# Mutating a helical minibinder against GrlR

A histidine stands at one end of the binding site on GrlR, a negative regulator of type III secretion, here from an unclassified Nitrospira. Beyond it stretch β-strands bearing a mixture of hydrophobic and polar side chains. All structures and effects on binding described here are computed, not measured, and may be mistaken.

Target sequence: MKIDGLWTIEFISTLHLVGSGVVVLNDKRLLGGDEGYYYSGHYDTENGQFSGTIDVTRYNLKSLSVLGDIGQYTLKLEGQVQDYQIEGTAWMESNPNRQLRIVGTKKAEL

Starting minibinder, 69 residues: MPITAEQARRKAEGYLRQRAETKDLLRANPEDREKYQAELDRLAEKYFEALLAHFRAERREREERRRAQ

Predicted starting complex, target first:
């Protein structure tokens, strides 16, 4: 399945904090952001499954992550893509108990 | 009996409204912070459950439309 496109995402952390963002998936690259952080990473897809590694970096000093007050961290992610929707889980590489549940919807093709 | 995508969306919107109301109560009643924060946490989980239900219902309804063509 081809997942390249512009996606909106929503997520909730194990700290019960809800957030949302926008990402572009293109040729195994993930780039995006939200009101406080930008994302840069890579993903792979296979048989409707996806996985990847995402670096998350604060650019807005007034913002706190849904995973805590951390300026930069790496997420591992896994999930499923079906139709124009993604469901997945991510976790901090440095602290796997800090996790996100994620849903997303493709909003545009590239 | 599966809910529709529209029903799930309305539930999610309802939880967002309840979170907004609870935030106002927390601001107005700082002595009860622990109580209202626990309610905010509960409502955040309910919101995400409804959002997930909405995503799954949309997928189901899209599949039904595809099969009818």
């Amino acid at each position: 399945m081809k997942i390249d496109g512009l996606w909106t995402i929503e997520f909730i952390s194990t700290l019960h904090l809800v957030g949302s963002g926008v990402v572009v998936l293109n040729d195994k690259r993930l780039l995006g952001g939200d009101e406080g952080y930008y994302y840069s990473g890579h993903y792979d897809t296979e048989n409707g499954q996806f996985s990847g590694t995402i670096d998350v970096t604060r650019y807005n000093l007034k913002s706190l992550s849904v995973l805590g007050d951390i300026g930069q961290y790496t997420l591992k992610l896994e999930g499923q893509v079906q139709d124009y929707q993604i469901e997945g889980t991510a976790w901090m590489e440095s602290n796997p108990n800090r996790q996100l549940r994620i849903v997303g919807t493709k909003k545009a093709e590239l | 009996m599966p809910i529709t995508a529209e029903q799930a969306r309305r539930k999610a919107e309802g939880y967002l409204r309840q979170r907004a109301e609870t935030k106002d109560l927390l601001r107005a009643n700082p002595e009860d912070r622990e109580k209202y924060q626990a309610e905010l946490d509960r409502l955040a989980e309910k919101y995400f459950e409804a959002l997930l239900a909405h995503f799954r219902a949309e997928r189901r309804e899209r599949e039904e439309r595809r099969r009818a063509q």

The binder lays its second helix across these strands, with D41 and E45 near the target's H16, Y47, F48 and L51 in the middle, and F55 and R59 toward the target's Q85. Every mutation falls in this helix, and each mutant is made from, and compared with, the best design so far.

## Y47D

The Y47D mutant is expected to be a much weaker binder. Binder Y47 hydrogen-bonds to target E10 and rests against target V18, whereas the mutant cannot be placed reliably. Aspartate probably fails to cover the valine and brings a negative charge near the glutamate.

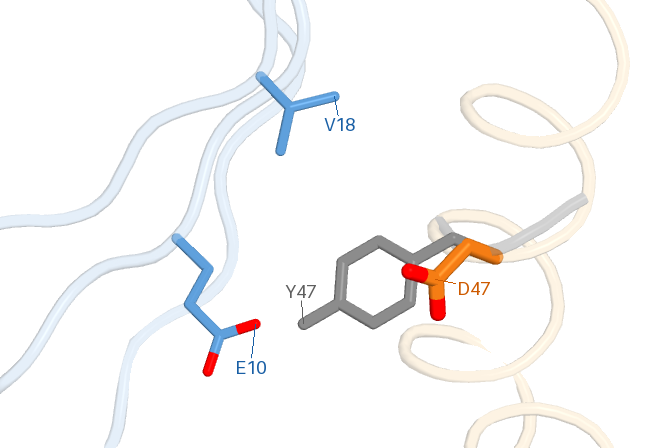
Y47D beside target E10 and V18, with the old side chain gray, the new one orange and target residues blue, as in all close-ups. These views use one predicted model apiece and draw its polar contacts as dashes; some don't hold up in repeat predictions, and the text doesn't count them.

## F55W

Weaker binding is expected from F55W. Binder F55 lies against target Q85, V103 and G104, with a backbone hydrogen bond to Q85. With tryptophan the binding geometry becomes uncertain, perhaps because the larger ring system does not fit here.

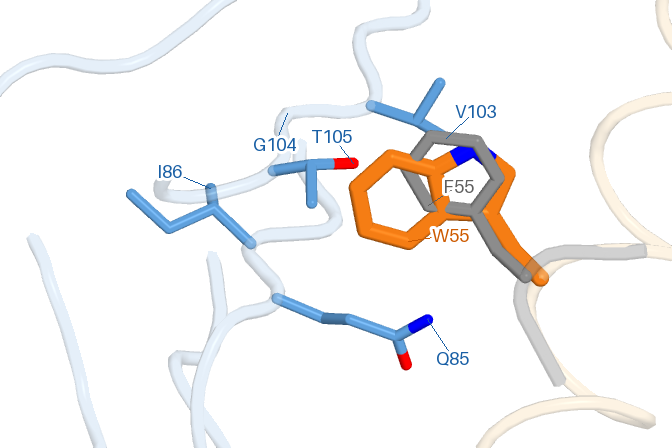
F55W with target Q85, I86, V103, G104 and T105.

## F48V + R59K

F48V + R59K is expected to give a much weaker binder, and no dependable complex emerges. Binder F48 spans target F11, I12 and R101 through V103, while R59 touches Q82 and hydrogen-bonds to Q85. Valine plausibly leaves the central patch uncovered, but the lysine may share the blame.

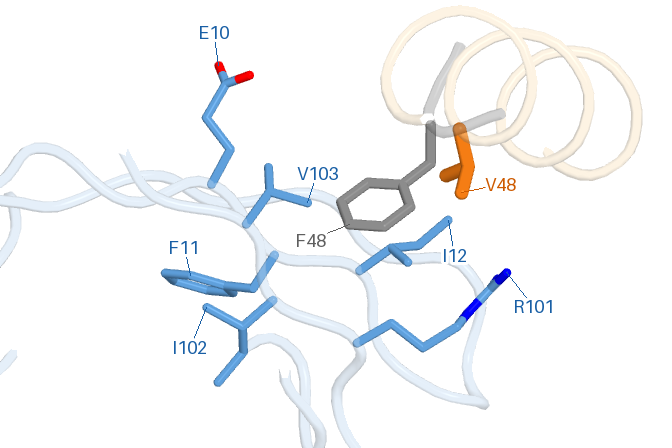
F48V, laid onto the earlier design's pose, with target E10, F11, I12, R101, I102 and V103.

## F48W + H54R

The F48W + H54R mutant is expected to be a stronger binder. W48 keeps the phenylalanine's contacts and extends to target E10. R54 forms a salt bridge with that glutamate, where histidine made no lasting contact. Either broader coverage or complementary charge could account for the gain. Both mutations are carried forward.

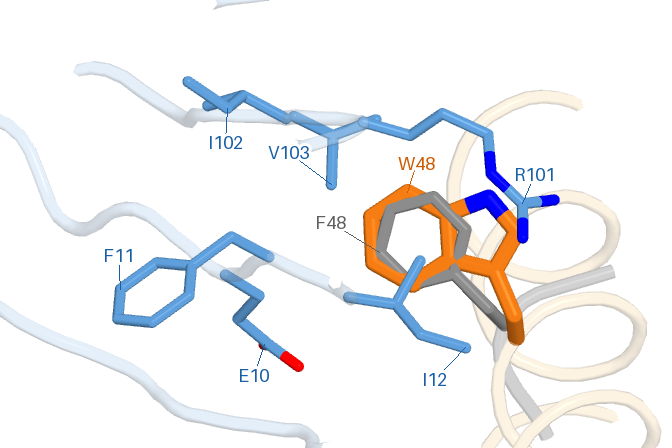
F48W with target E10, F11, I12, R101, I102 and V103.

## R59E

With R59E, the design is expected to bind more weakly. The arginine's hydrogen bond to target Q85 gives way to one between glutamate and target Q82. A negative charge may be unwelcome near the target's acidic D83.

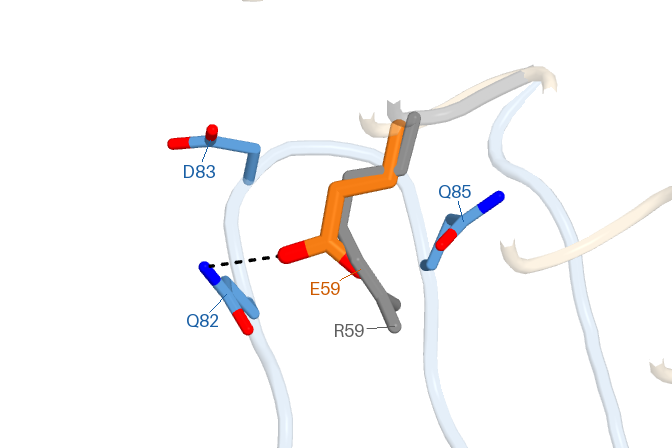
R59E with target Q82, D83 and Q85.

## A44I + F55R

A weaker binder is expected from A44I + F55R. I44 adds target I12 and V18 to the alanine's contact with H16. R55 retains the phenylalanine's contacts and hydrogen-bonds to target T105 and the backbone of I86 and G104, while binder R59 settles against Q85. These added contacts do not explain the loss, though partly burying a charge beside target V103 could be costly.

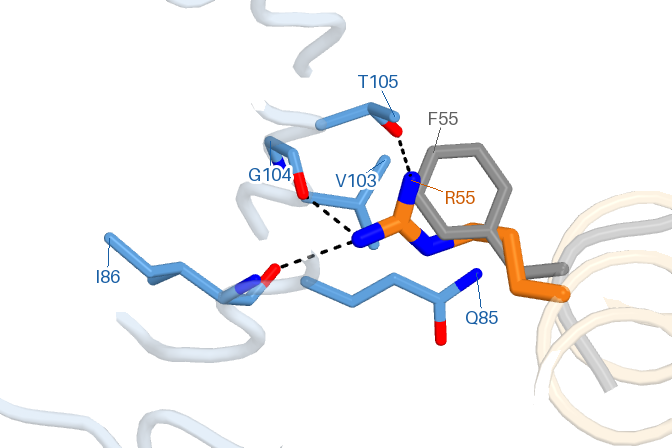
F55R with target Q85, I86, V103, G104 and T105.

## D41Q + E58L

D41Q + E58L is expected to be a much weaker binder. Q41 meets target H16 as aspartate does, and position 58 only grazes target Q85 with either side chain. Elsewhere, binder R54 loses its salt bridge to target E10. Such modest differences leave the size of the drop unexplained.

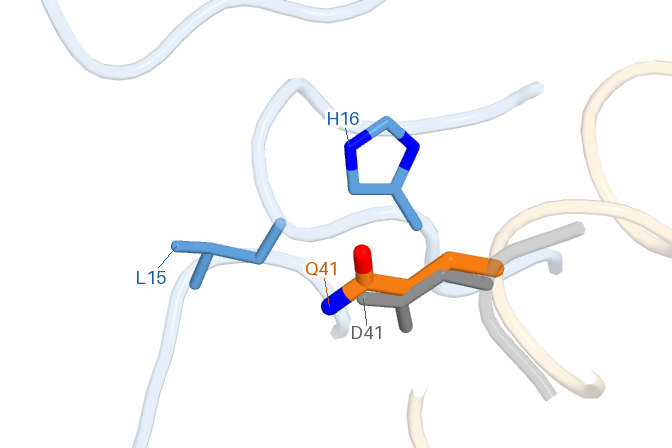
D41Q with target L15 and H16.

## A44E + R62E

For A44E + R62E, the expectation is much weaker binding. E44 reaches target I12 and hydrogen-bonds to H16, and binder R19 bonds to that histidine's backbone, but binder D41 and E45 both lose hold of it. E62 gives up the arginine's faint contact with target D83. Crowded acids around the histidine, repulsion from D83, or both may be responsible.

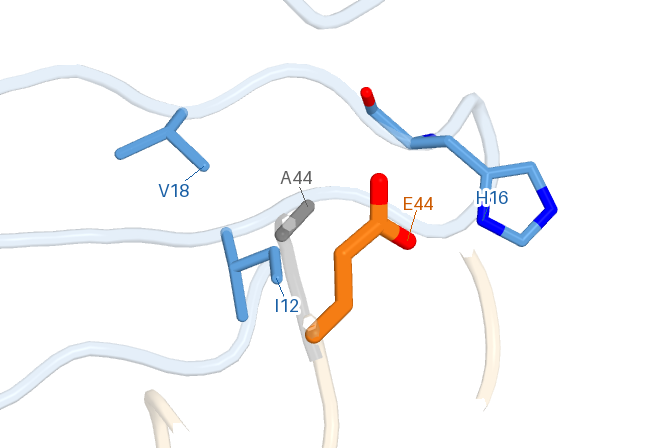
A44E with target I12, H16 and V18.

## R54K

R54K is expected to bind about as well as the best design so far, and arginine is retained. Lysine makes no persistent contact with the target, so the salt bridge to target E10 appears dispensable. A flexible, positive side chain in the vicinity may be enough.

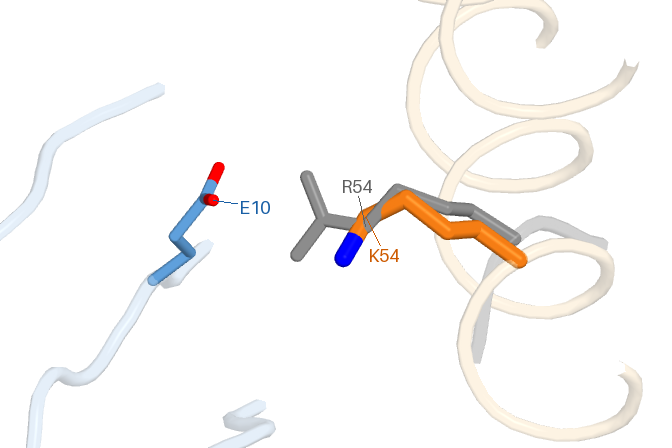
R54K with target E10.

## W48F + E63R

The W48F + E63R mutant is expected to be a weaker binder. Phenylalanine keeps the central contacts but no longer reaches target E10, and binder R54 also lets go of E10. R63 gains a salt bridge to target D83, where glutamate had no stable partner, and binder E45, L52 and R59 pick up target I12, V103 and E87, respectively. The result is consistent with a preference for tryptophan at 48, without isolating it.

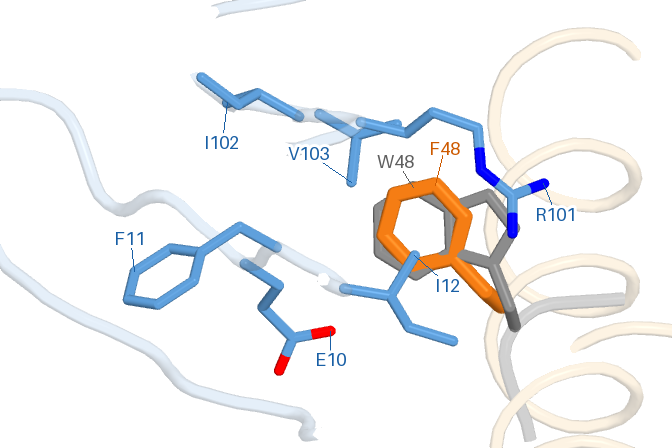
W48F with target E10, F11, I12, R101, I102 and V103.

## D41L + F55Y

Binding is expected to weaken with D41L + F55Y. Leucine preserves the contact with target H16, and tyrosine keeps the phenylalanine's contacts while adding a hydrogen bond to target T105. The contacts offer no clear cause, although a larger side chain at 55 again accompanies a loss.

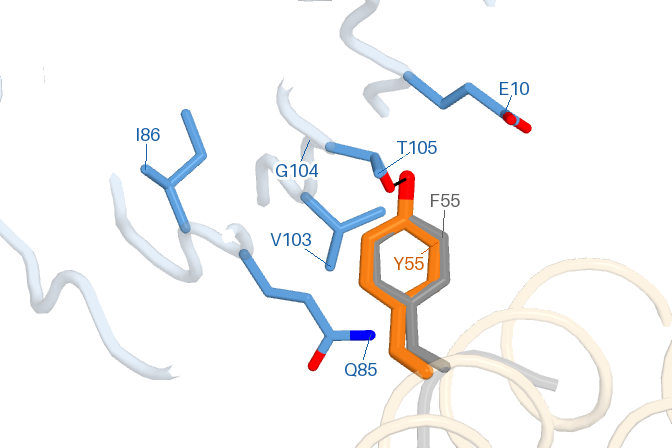
F55Y with target E10, Q85, I86, V103, G104 and T105.

## R59H

R59H is expected to leave binding essentially unchanged, and arginine stays. Histidine leans against target Q82 instead of hydrogen-bonding to Q85. That bond therefore seems optional, which suggests that glutamate's drawback here is its charge.

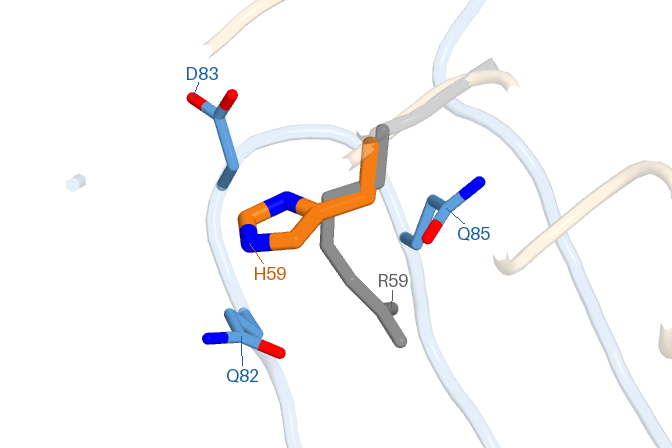
R59H with target Q82, D83 and Q85.

## E45T + R62H

E45T + R62H should make a weaker binder. Binder E45 lies against target H16, hydrogen-bonds to it and forms a salt bridge with target R101, whereas the shorter, neutral threonine merely brushes H16. H62 exchanges a marginal contact with target D83 for one with Y84. The lost glutamate is the likelier cause, though it is not tested alone.

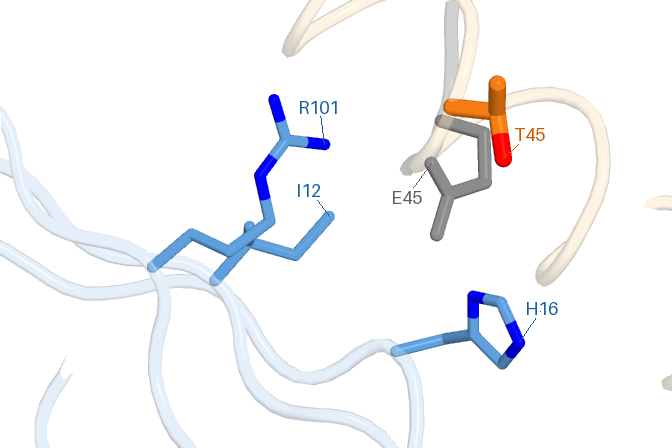
E45T with target I12, H16 and R101.

## L51E + R54Y

A much weaker binder is expected from L51E + R54Y, for which no trustworthy binding arrangement is found. Binder L51 sits against target E10 and V103, and R54 pairs with E10. The mutations put an acid at a hydrophobic contact beside that glutamate and remove a positive charge, either of which could do harm.

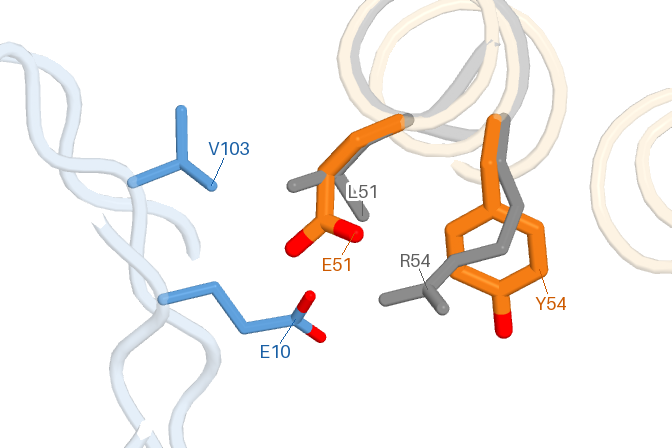
L51E + R54Y, laid onto the earlier design's pose, with target E10 and V103.

## Y47D

Y47D, now made alongside W48 and R54, is expected to be a much weaker binder. The complex is again poorly defined without the tyrosine's hydrogen bond to target E10 and its contact with V18. The earlier gains apparently cannot offset a short, acidic side chain here.

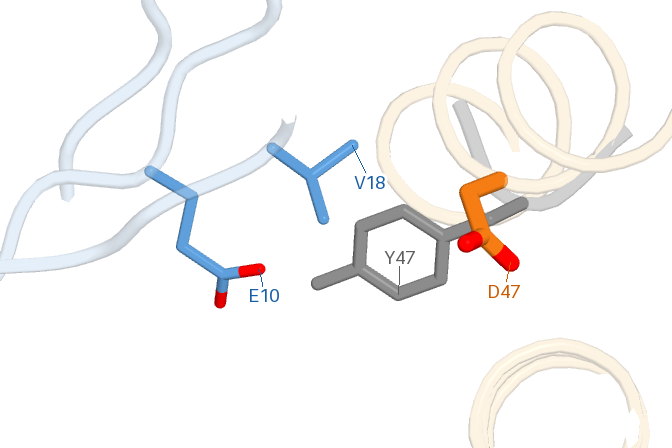
Y47D, laid onto the earlier design's pose, with target E10 and V18.

## Y47W

The Y47W mutant is expected to be a stronger binder. Tryptophan gives up the hydrogen bond to target E10 but lies across E10, F11 and V18, while binder W48 loses its own contact with E10. Together with Y47D, this suggests that aromatic coverage matters more here than the hydroxyl group. W47 is carried forward.

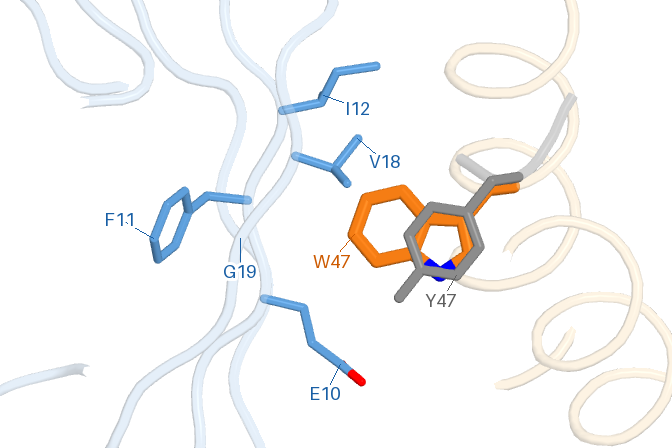
Y47W with target E10, F11, I12, V18 and G19.

## D41A + F55M

Stronger binding is expected from D41A + F55M. Alanine still touches target H16. Methionine keeps the backbone hydrogen bond to target Q85 and the contacts with Q85 and V103, but leaves G104, while binder R59 shifts from target Q82 to D83 and Q85. A slender, flexible side chain may fit better at 55, or removing an acid near binder E45 may help. The pair is carried forward, with the credit unresolved.

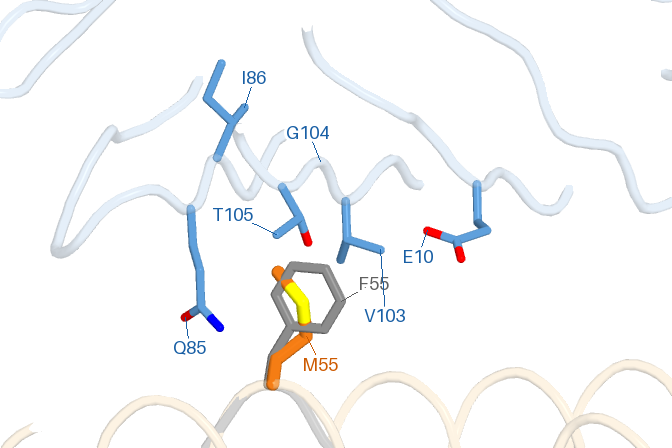
F55M with target E10, Q85, I86, V103, G104 and T105.

## R54Y

R54Y on its own is expected to be a much weaker binder. Tyrosine loses the salt bridge to target E10 and finds no lasting partner. Binder E58 also loses a hydrogen bond to target Q85, although L51 and R59 gain contacts with target V103 and Q82. Since lysine is tolerated without the salt bridge, the likelier problem is the missing positive charge or the rigid ring. This mutation could also account for the L51E + R54Y result.

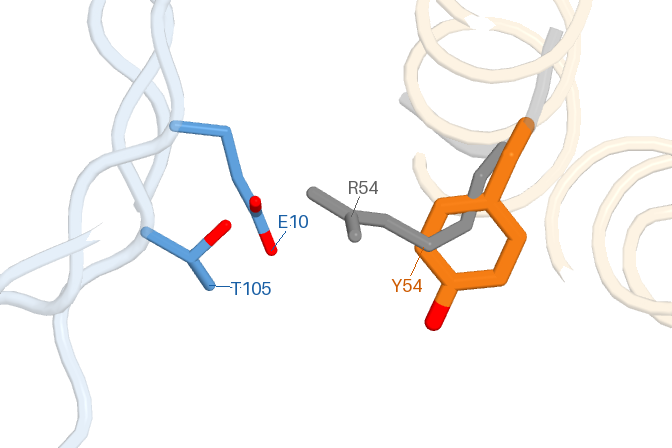
R54Y with target E10 and T105.

## The final design

The best design overall carries D41A + Y47W + F48W + H54R + F55M. Its interface is predicted with confidence, and it is expected to be a much stronger binder than the starting design.

Final sequence: MPITAEQARRKAEGYLRQRAETKDLLRANPEDREKYQAELARLAEKWWEALLARMRAERREREERRRAQ

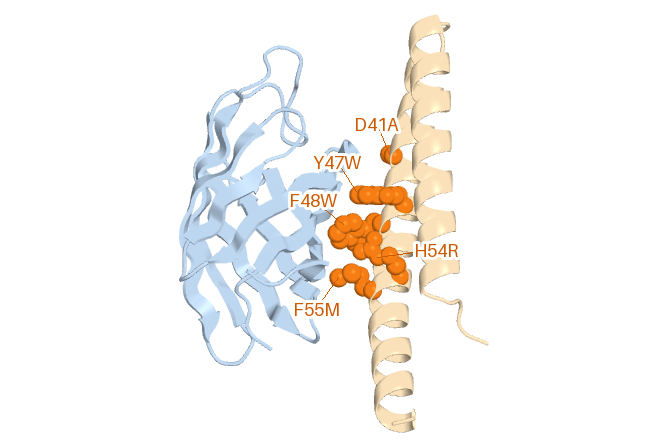
The final complex, with the target pale blue, the binder pale orange and side chains that differ from the start as orange spheres.

## What GrlR asks of a binder

The predictions favor large aromatic side chains at the center of the helix: tryptophan at binder position 47, over target E10, F11 and V18, and tryptophan at 48, over target F11, I12 and R101 through V103. Beside target E10 they favor arginine or lysine at 54 and disfavor tyrosine. Leucine at 51 is retained, though never varied alone.

On the flanks, where most evidence comes from paired mutations, the predictions favor glutamate at binder position 45 to engage target H16 and R101, alanine at 41 and 44, and methionine at 55 against target Q85 and V103. Position 59 accepts arginine or histidine.

They argue against acids at binder positions 47 and 59, and less certainly at 44, 51 and 62, as well as against a small residue at 48 or anything larger than phenylalanine at 55. Extra hydrogen bonds and salt bridges are a poor guide, since several mutants gain them yet are expected to be weaker binders.